The target is a putative bacterial transcriptional regulator.

Target sequence: MADKDDLIALGREIRRHRKALGLSQEALAERAGLHRNYVGFLERGERNPSATTIFGLARTLGVRVSELVAGVG

Starting binder, a nanobody numbered sequentially along its chain: QVQLVESGGGLVQPGGSLRLSCAASGFTFGSGSNYLMGWFRQAPGQGLEAVAAILTSSSSTYYADSVKGRFTISRDNSKNTLYLQMNSLRAEDTAVYYCAAFRLGYRSSYGGGDYWGQGTLVTVSS

A model of the two together, with the target as the first chain:
């Protein structure tokens, strides 16, 4: 089970990269093939994403998976 | 302080199998921190490709389309070791295979949060 603090930190990185591209949560969800509300849940640390979802988000955001999951602040 | 050491590479004929191992030290798979661990490969003249990955917290897995159904990622927490079982090998699987671990949610002004092994060569050839 993922630590809640880890999920919150991951969500922050997703948000940071999404905002850098100027995308709404809905726009990111659409591009990544996710439900329209799911990005919001992820960004608040309210969902434990699958490995496939993490790789899909990294691809959609145009970043390496390492940058998304273990980013530099 | 974190180390990842790959082993199990070698020469194999098409259709053959290999099992790669990645022994981890400096962290324990089951002790609190969540990692995305995986195998990446680089063929001659090509970029680095993600092959397979596993979340240590949930055991959720990812596979590249090119290896689905042929490769299986797994881990043994008691041995602190990640594995890649590679079946039905093809010439295009020839590459240096790297083990990597990325700590979920890690942030540092100095970088970090990702760890890489030195690689193990897999050659698939008649």
């Amino acid at each position: 089970m993922a630590d809640k603090d880890d999920l919150i930190a991951l969500g922050r990185e997703i948000r940071r990269h999404r905002k850098a591209l100027g995308l709404s949560q809905e726009a990111l969800a659409e591009r990544a093939g996710l439900h329209r509300n799911y990005v919001g849940f992820l960004e608040r640390g309210e969902r434990n994403p699958s490995a496939t979802t993490i790789f899909g988000l990294a691809r959609t955001l145009g970043v390496r998976v390492s940058e998304l999951v273990a980013g530099v602040g | 302080q974190v180390q990842l050491v790959e082993s199990g590479g070698g020469l194999v004929q098409p259709g053959g199998s290999l099992r790669l191992s990645c022994a981890a030290s400096g962290f324990t798979f089951g002790s609190g921190s969540n990692y995305l661990m995986g195998w990446f490969r680089q063929a001659p003249g090509q970029g680095l490709e993600a092959v397979a990955a596993i979340l240590t917290s949930s055991s959720s897995t990812y596979y590249a389309d090119s290896v689905k159904g042929r490769f299986t990622i797994s881990r043994d927490n008691s041995k602190n070791t990640l594995y890649l079982q590679m079946n039905s090998l093809r010439a295009e699987d020839t590459a240096v295979y790297y083990c990597a671990a990325f700590r979920l949610g890690y942030r540092s002004s100095y970088g970090g949060g990702d760890y890489w092994g030195q690689g193990t060569l897999v050659t698939v050839s008649s």

All structures and outcomes described here are computed predictions, and none has been measured in an experiment.

Following mutation of alanine 53 to phenylalanine, serine 60 to tryptophan and threonine 61 to histidine, the binder is predicted to bind far less tightly than the starting design. Originally, its CDR2 loop rests Ala53 against target Phe55, while Ser60 hydrogen-bonds to the backbone of target Ala51 and the Thr61 backbone to target Thr52. The mutant cannot be placed reliably, possibly because this close approach leaves no room for bulky rings. The starting design remains the template, the best design so far and the basis for further mutations.

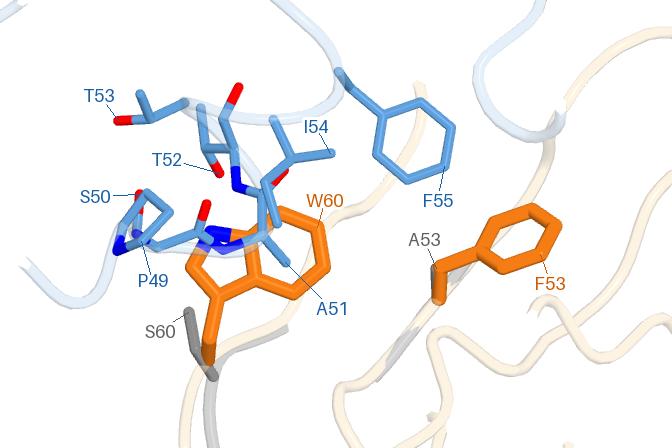
Binder serine 60 to tryptophan and alanine 53 to phenylalanine, overlaid on the template pose near target Ala51 and Phe55, with old side chains gray, new ones orange and target residues blue. Only one of the repeated predictions is pictured each time, with dashes for its possible hydrogen bonds; a bond that most other predictions lack is treated as absent in the text.

Carrying leucine 55 to tryptophan, glycine 105 to serine and serine 109 to proline, the binder forms a much weaker predicted interaction than the template. Binder Trp55 trades leucine's contacts with target Ser50 and Ile54 for Met1, Val69 and a hydrogen bond to the Pro49 backbone. In CDR3, Ser105 loses glycine's backbone hydrogen bond to target Val69, while position 109 stays unengaged. The lost bond is a plausible cause, though no mutation is tested alone.

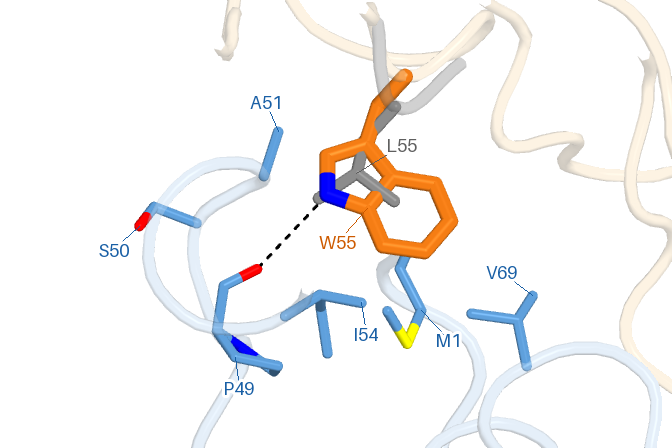
Binder leucine 55 to tryptophan, with target Met1, Pro49, Ala51 and Val69.

With threonine 61 to leucine, leucine 104 to glycine and arginine 107 to threonine, predicted binding worsens sharply. In the template, binder Leu104 lies against target Val69, and Arg107 forms a salt bridge with target Glu13. The mutant has no dependable pose, but removing both a hydrophobic side chain and a charge probably loosens CDR3.

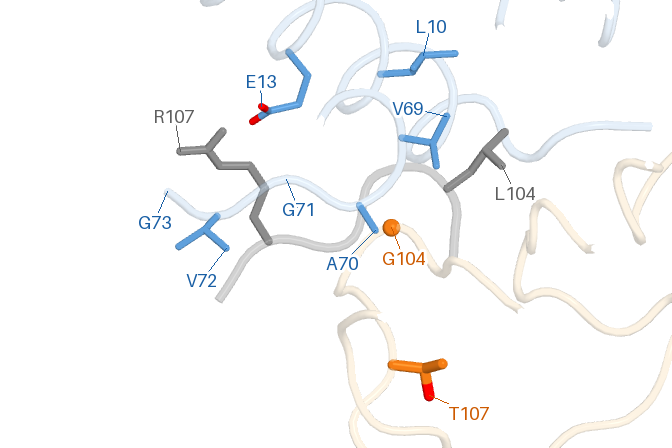
Binder arginine 107 to threonine and leucine 104 to glycine, overlaid on the template pose near target Glu13 and Val69.

After mutation of glycine 32 to arginine, serine 60 to phenylalanine and glycine 105 to serine, the binder is expected to bind much less tightly. Binder Gly32 only grazes the target, whereas Ser60 and Gly105 both hydrogen-bond to its backbone. No reliable complex emerges. Phenylalanine lacks serine's hydroxyl, and position 105 may need glycine's conformational freedom, so either change could contribute.

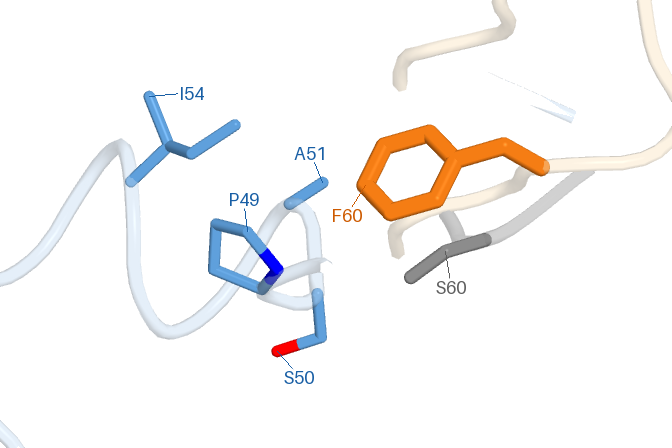
Binder serine 60 to phenylalanine, with target Ser50 and Ala51.

A mutant carrying leucine 36 to tryptophan, tyrosine 106 to leucine and glycine 112 to leucine has a far weaker modelled interaction. In the template, binder Leu36 touches target Phe55, the Tyr106 backbone pairs with target Gly71, and Gly112 skims target Ala70. The mutant's placement is uncertain, but larger side chains at 36 and 112 may crowd the interface.

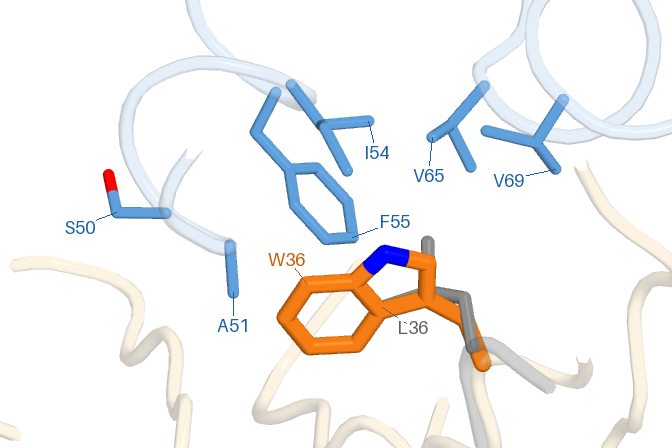
Binder leucine 36 to tryptophan, overlaid on the template pose near target Phe55, Val65 and Val69.

For serine 31 to phenylalanine with aspartate 114 to glutamate, the verdict is improved predicted binding. Binder Asp114 hardly reaches target Ser66, but Glu114 rests against it, hydrogen-bonds to it and forms a salt bridge with target Arg64. The extra methylene appears to bring the carboxylate within range. Position 31 makes no lasting contact in either form, so Glu114 is the likelier contributor, although it is not isolated. Both mutations enter the template.

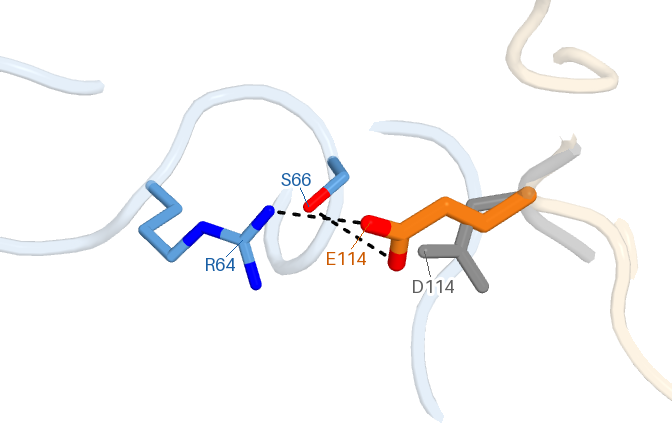
Binder aspartate 114 to glutamate, with target Arg64 and Ser66.

Following leucine 55 to lysine, serine 57 to tyrosine and glutamate 114 to histidine, the binder is predicted to hold the target far less tightly. Lysine brings a charge where binder Leu55 meets target Ala51 and Ile54, tyrosine adds bulk beside target Met1 and Ala2, and histidine removes the negative charge facing target Arg64. Any of these could matter, and there is no trustworthy pose to distinguish them.

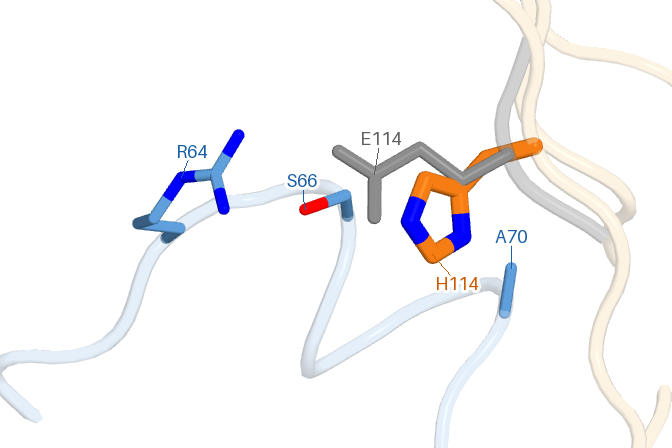
Binder glutamate 114 to histidine, overlaid on the template pose near target Arg64 and Ser66.

Carrying serine 57 to leucine, arginine 107 to asparagine and glycine 113 to asparagine, the binder forms a weaker computed interaction. Binder Leu57 still touches target Met1 and Ala2, and binder Asn113 gains a hydrogen bond to the backbone of target Ala70. Asn107 gives up arginine's glancing contacts, including that with target Glu13. The contacts do not clearly explain the decline.

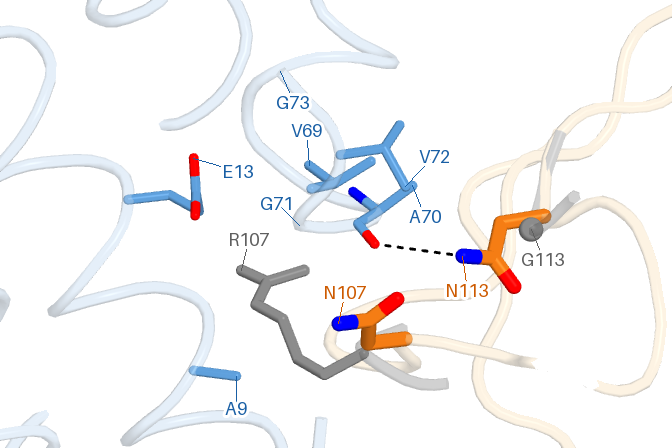
Binder arginine 107 and glycine 113, each to asparagine, with target Glu13 and Ala70.

With leucine 104 to arginine, glycine 105 to glutamate and serine 108 to glycine, predicted binding is much worse. In the template, binder Leu104 sits against target Leu10 and Val69, beside the backbone hydrogen bond made by binder Gly105. Ser108 only brushes target Gly73. The mutant finds no convincing pose, plausibly because charged side chains suit this hydrophobic patch poorly.

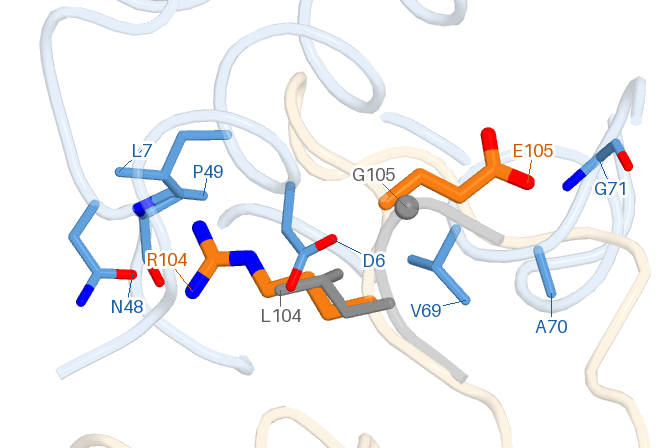
Binder leucine 104 to arginine and glycine 105 to glutamate, overlaid on the template pose near target Asp6 and Val69.

After mutation of threonine 28 to proline, glycine 32 to threonine and leucine 55 to tryptophan, the binder is expected to bind more tightly. Binder Trp55 keeps leucine's contacts with target Ser50, Ala51 and Ile54, reaches target Val69 and hydrogen-bonds to the backbone of target Pro49, although binder Phe40 loses touch with target Val65. Neither CDR1 position engages the target, so the indole's broad surface and NH donor are a plausible source of the gain, though the mutation is not isolated. This suggests that the earlier Trp55 mutant suffers from its accompanying changes. All three mutations are carried forward.

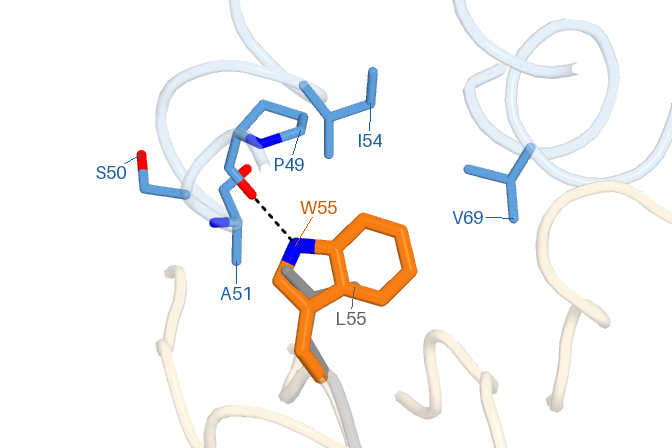
Binder leucine 55 to tryptophan, with target Pro49, Ser50, Ala51, Ile54 and Val69.

Bearing serine 60 to arginine, tyrosine 62 to valine and leucine 104 to isoleucine, the binder makes a far weaker predicted interaction than the new template. Binder Tyr62 normally covers target Ala51, Thr52 and Phe55, a surface that valine is probably too small to span. Arginine may disrupt the hydrogen bond from position 60, and isoleucine may fit differently against target Leu10 and Val69. The mutant's own contacts cannot be assigned.

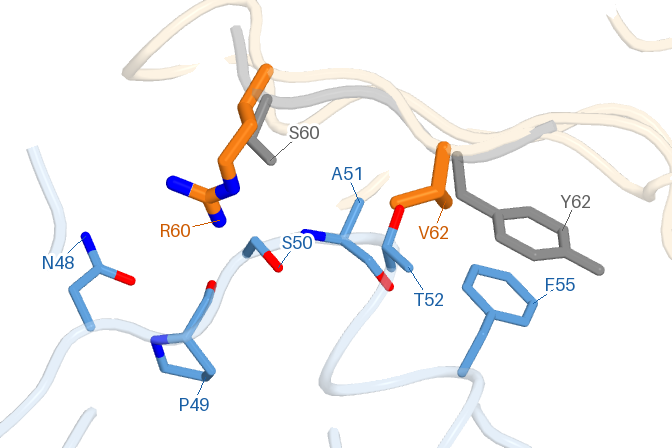
Binder tyrosine 62 to valine and serine 60 to arginine, overlaid on the template pose near target Ala51, Thr52 and Phe55.

For phenylalanine 29 to leucine, tryptophan 55 to glutamine and glutamate 114 to aspartate, modelled binding worsens greatly. Binder Phe29 has no stable target contact, but the other mutations remove the ring lying against target Ala51 and Val69 and shorten the acid that reaches target Arg64. No pose is well supported, though the outcome fits a need for a large nonpolar surface at 55 and reach at 114.

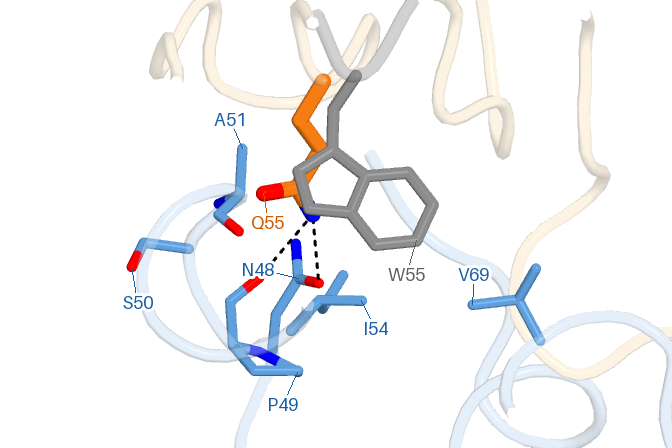
Binder tryptophan 55 to glutamine, with target Pro49, Ala51 and Val69.

Following tyrosine 106 to phenylalanine, arginine 107 to tyrosine and serine 108 to phenylalanine, the binder is predicted to bind less tightly. Binder position 106 remains marginal, while Tyr107 and Phe108 turn light touches into packing against target Ala9 and Gly73, respectively. These contacts do not account for the loss. Removing a positive charge near target Asp5 and Asp6 is one possible cause.

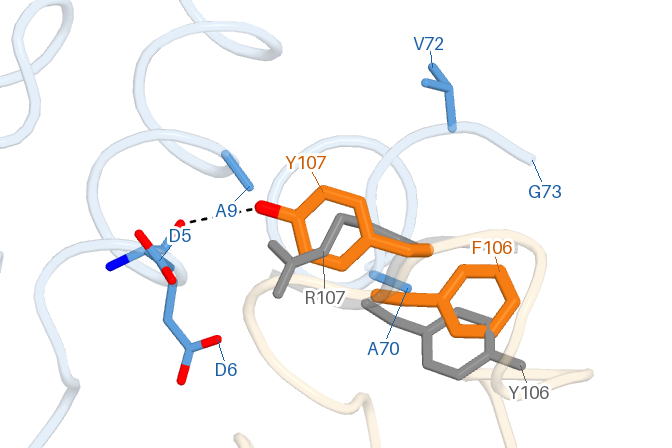
Binder arginine 107 to tyrosine and tyrosine 106 to phenylalanine, with target Asp5, Asp6, Ala9 and Ala70.

Carrying tyrosine 106 to lysine and arginine 107 to glutamate, the binder forms a weaker modelled interaction than the template. Binder Lys106 only skims the target, Glu107 loses arginine's faint contacts with target Asp5, Asp6 and Ala9, and binder Trp55 no longer rests on target Ile54. This acidic stretch of the target may prefer a positive charge at 107, consistent with the decline of each earlier mutant lacking Arg107.

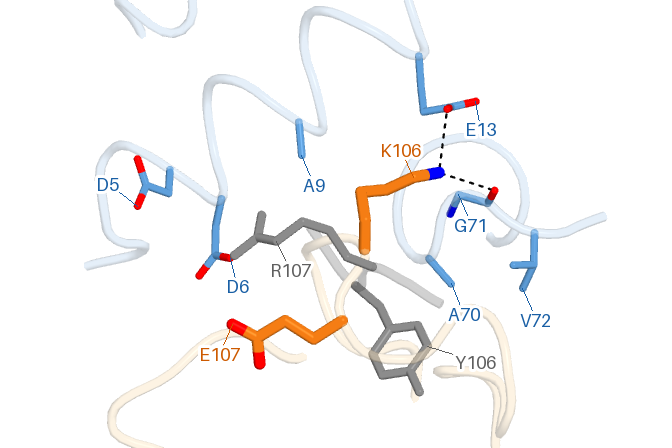
Binder tyrosine 106 to lysine and arginine 107 to glutamate, with target Asp5, Asp6, Ala9 and Glu13.

With leucine 36 to phenylalanine, tyrosine 62 to alanine and glycine 113 to alanine, predicted binding falls steeply. In the template, binder Leu36 fits among target Phe55, Val65 and Val69, where a rigid ring may be too large. Alanine at 62 also strips away the aromatic cover on target Phe55, while position 113 is peripheral. Without a reliable pose, these explanations remain tentative.

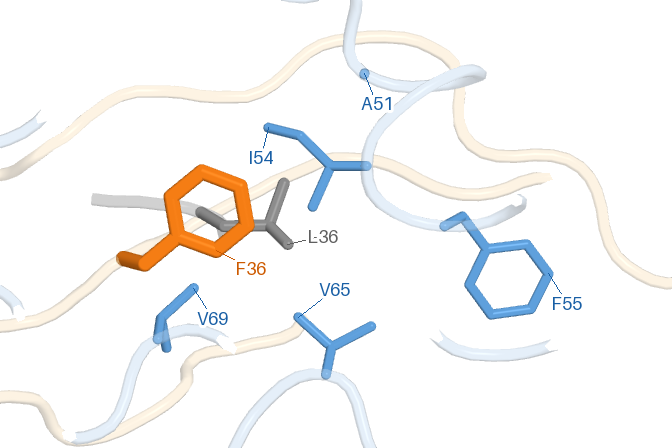
Binder leucine 36 to phenylalanine, with target Phe55, Val65 and Val69.

After mutation of threonine 32 to glycine and serine 109 to glutamate, the binder is expected to bind about as tightly as the template. Neither binder position has a persistent target contact before or after, which probably explains the tolerance. The template is unchanged.

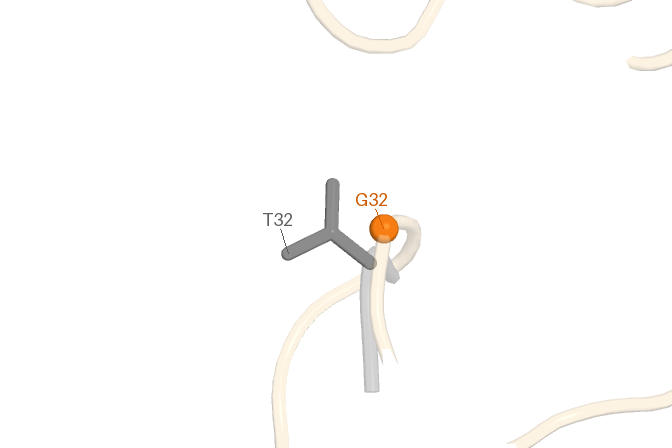
Binder threonine 32 to glycine, with no target residue near enough to draw.

Bearing tryptophan 55 to phenylalanine, arginine 107 to tyrosine and glutamate 114 to isoleucine, the binder forms a far weaker predicted interaction. Phenylalanine has no NH to offer the backbone of target Pro49, and isoleucine cannot reproduce glutamate's polar bonds with target Arg64 and Ser66. Tyrosine again removes the charge near the target's aspartates. The mutant's position on the target is unresolved, and any of these losses may contribute.

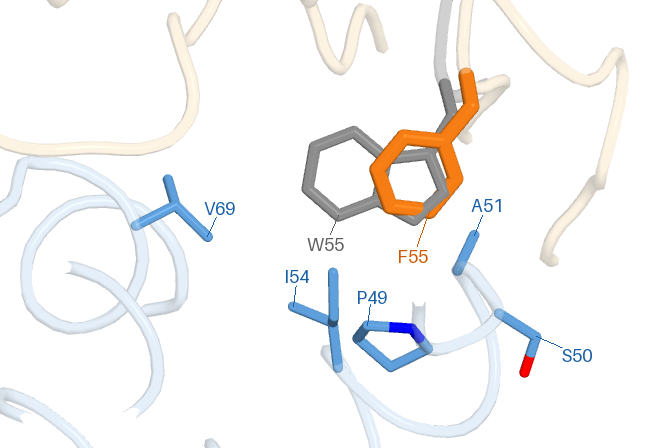
Binder tryptophan 55 to phenylalanine, with target Pro49, Ala51, Ile54 and Val69.

With proline 28 to threonine, threonine 32 to glycine and serine 59 to proline, predicted binding improves. The first two mutations restore starting residues, and none of the three positions steadily touches the target. Elsewhere, binder Ser60 gains contact with target Ser50 as Trp55 loses it, Asn34 loses its hydrogen bond to target Asp6, and Leu36 parts from target Val65. These shifts do not explain the gain, although proline may stiffen CDR2 in a useful shape. This mutant becomes the template.

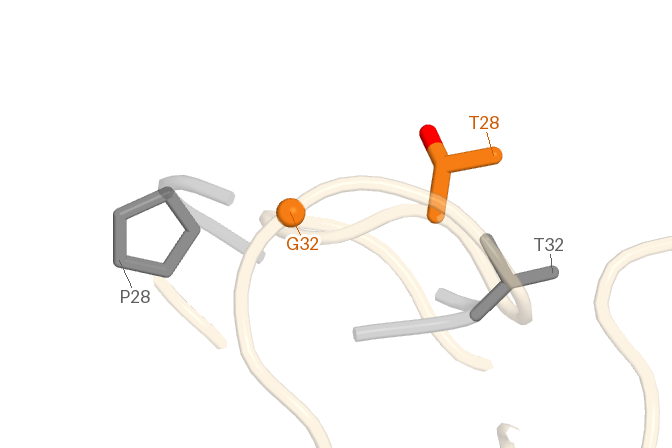
Binder threonine 32 to glycine and proline 28 to threonine, with the previous binder overlaid on the new pose and no target residue near enough to draw.

Following leucine 36 to lysine, serine 60 to aspartate and tyrosine 106 to serine, the binder is predicted to bind far less tightly, and its pose changes. Binder Lys36 exchanges leucine's packing against target Val69 for a hydrogen bond to the backbone of target Gly73. Binder Asp60 loses serine's hold on target Ser50 and Ala51, and binder Ser106 leaves target Ala70. Charges at 36 and 60 are probably hard to bury in the original arrangement.

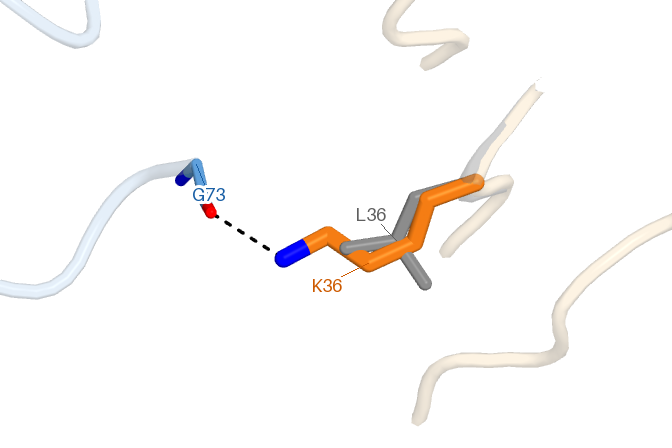
Binder leucine 36 to lysine, with the template overlaid on the new pose near target Gly73.

The best design differs from the start by serine 31 to phenylalanine, leucine 55 to tryptophan, serine 59 to proline and aspartate 114 to glutamate. It is predicted to bind far more tightly than the starting binder, and its interface is modelled with confidence.

Final binder: QVQLVESGGGLVQPGGSLRLSCAASGFTFGFGSNYLMGWFRQAPGQGLEAVAAIWTSSPSTYYADSVKGRFTISRDNSKNTLYLQMNSLRAEDTAVYYCAAFRLGYRSSYGGGEYWGQGTLVTVSS

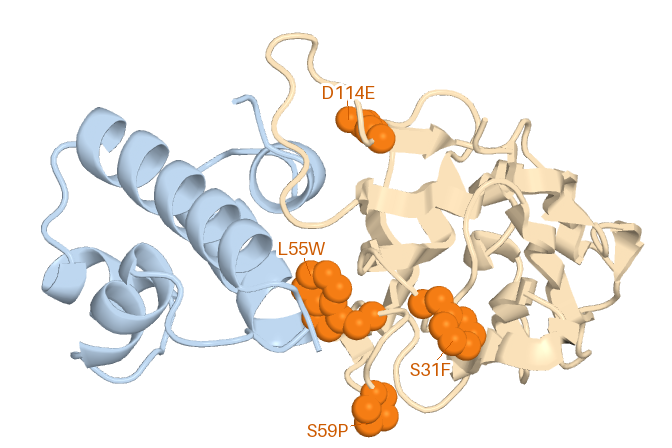
The final complex, with the target pale blue, the binder pale orange and side chains that differ from the start as orange spheres.

The predictions favor a binder that covers the hydrophobic surface around target Ala51, Phe55 and Val69 with closely fitted side chains. These are leucines at binder positions 36 and 104, a small alanine at 53, and aromatic rings at 55, 62 and 102, with tryptophan at 55 also donating a hydrogen bond. Around this core, they favor serine at 60 and glycine at 105 for hydrogen bonds to the target backbone, glutamate at 114 to reach target Ser66, and arginine at 107 near the target's acidic residues. Binder Phe31 and Pro59 accompany predicted gains without a clear contact role. Because the mutations come in groups, the warnings are inferences: avoid charges at 36, 55, 60 and 104, extra bulk at 36, 53, 60 and 105, and smaller side chains at 55, 62, 104 and 114.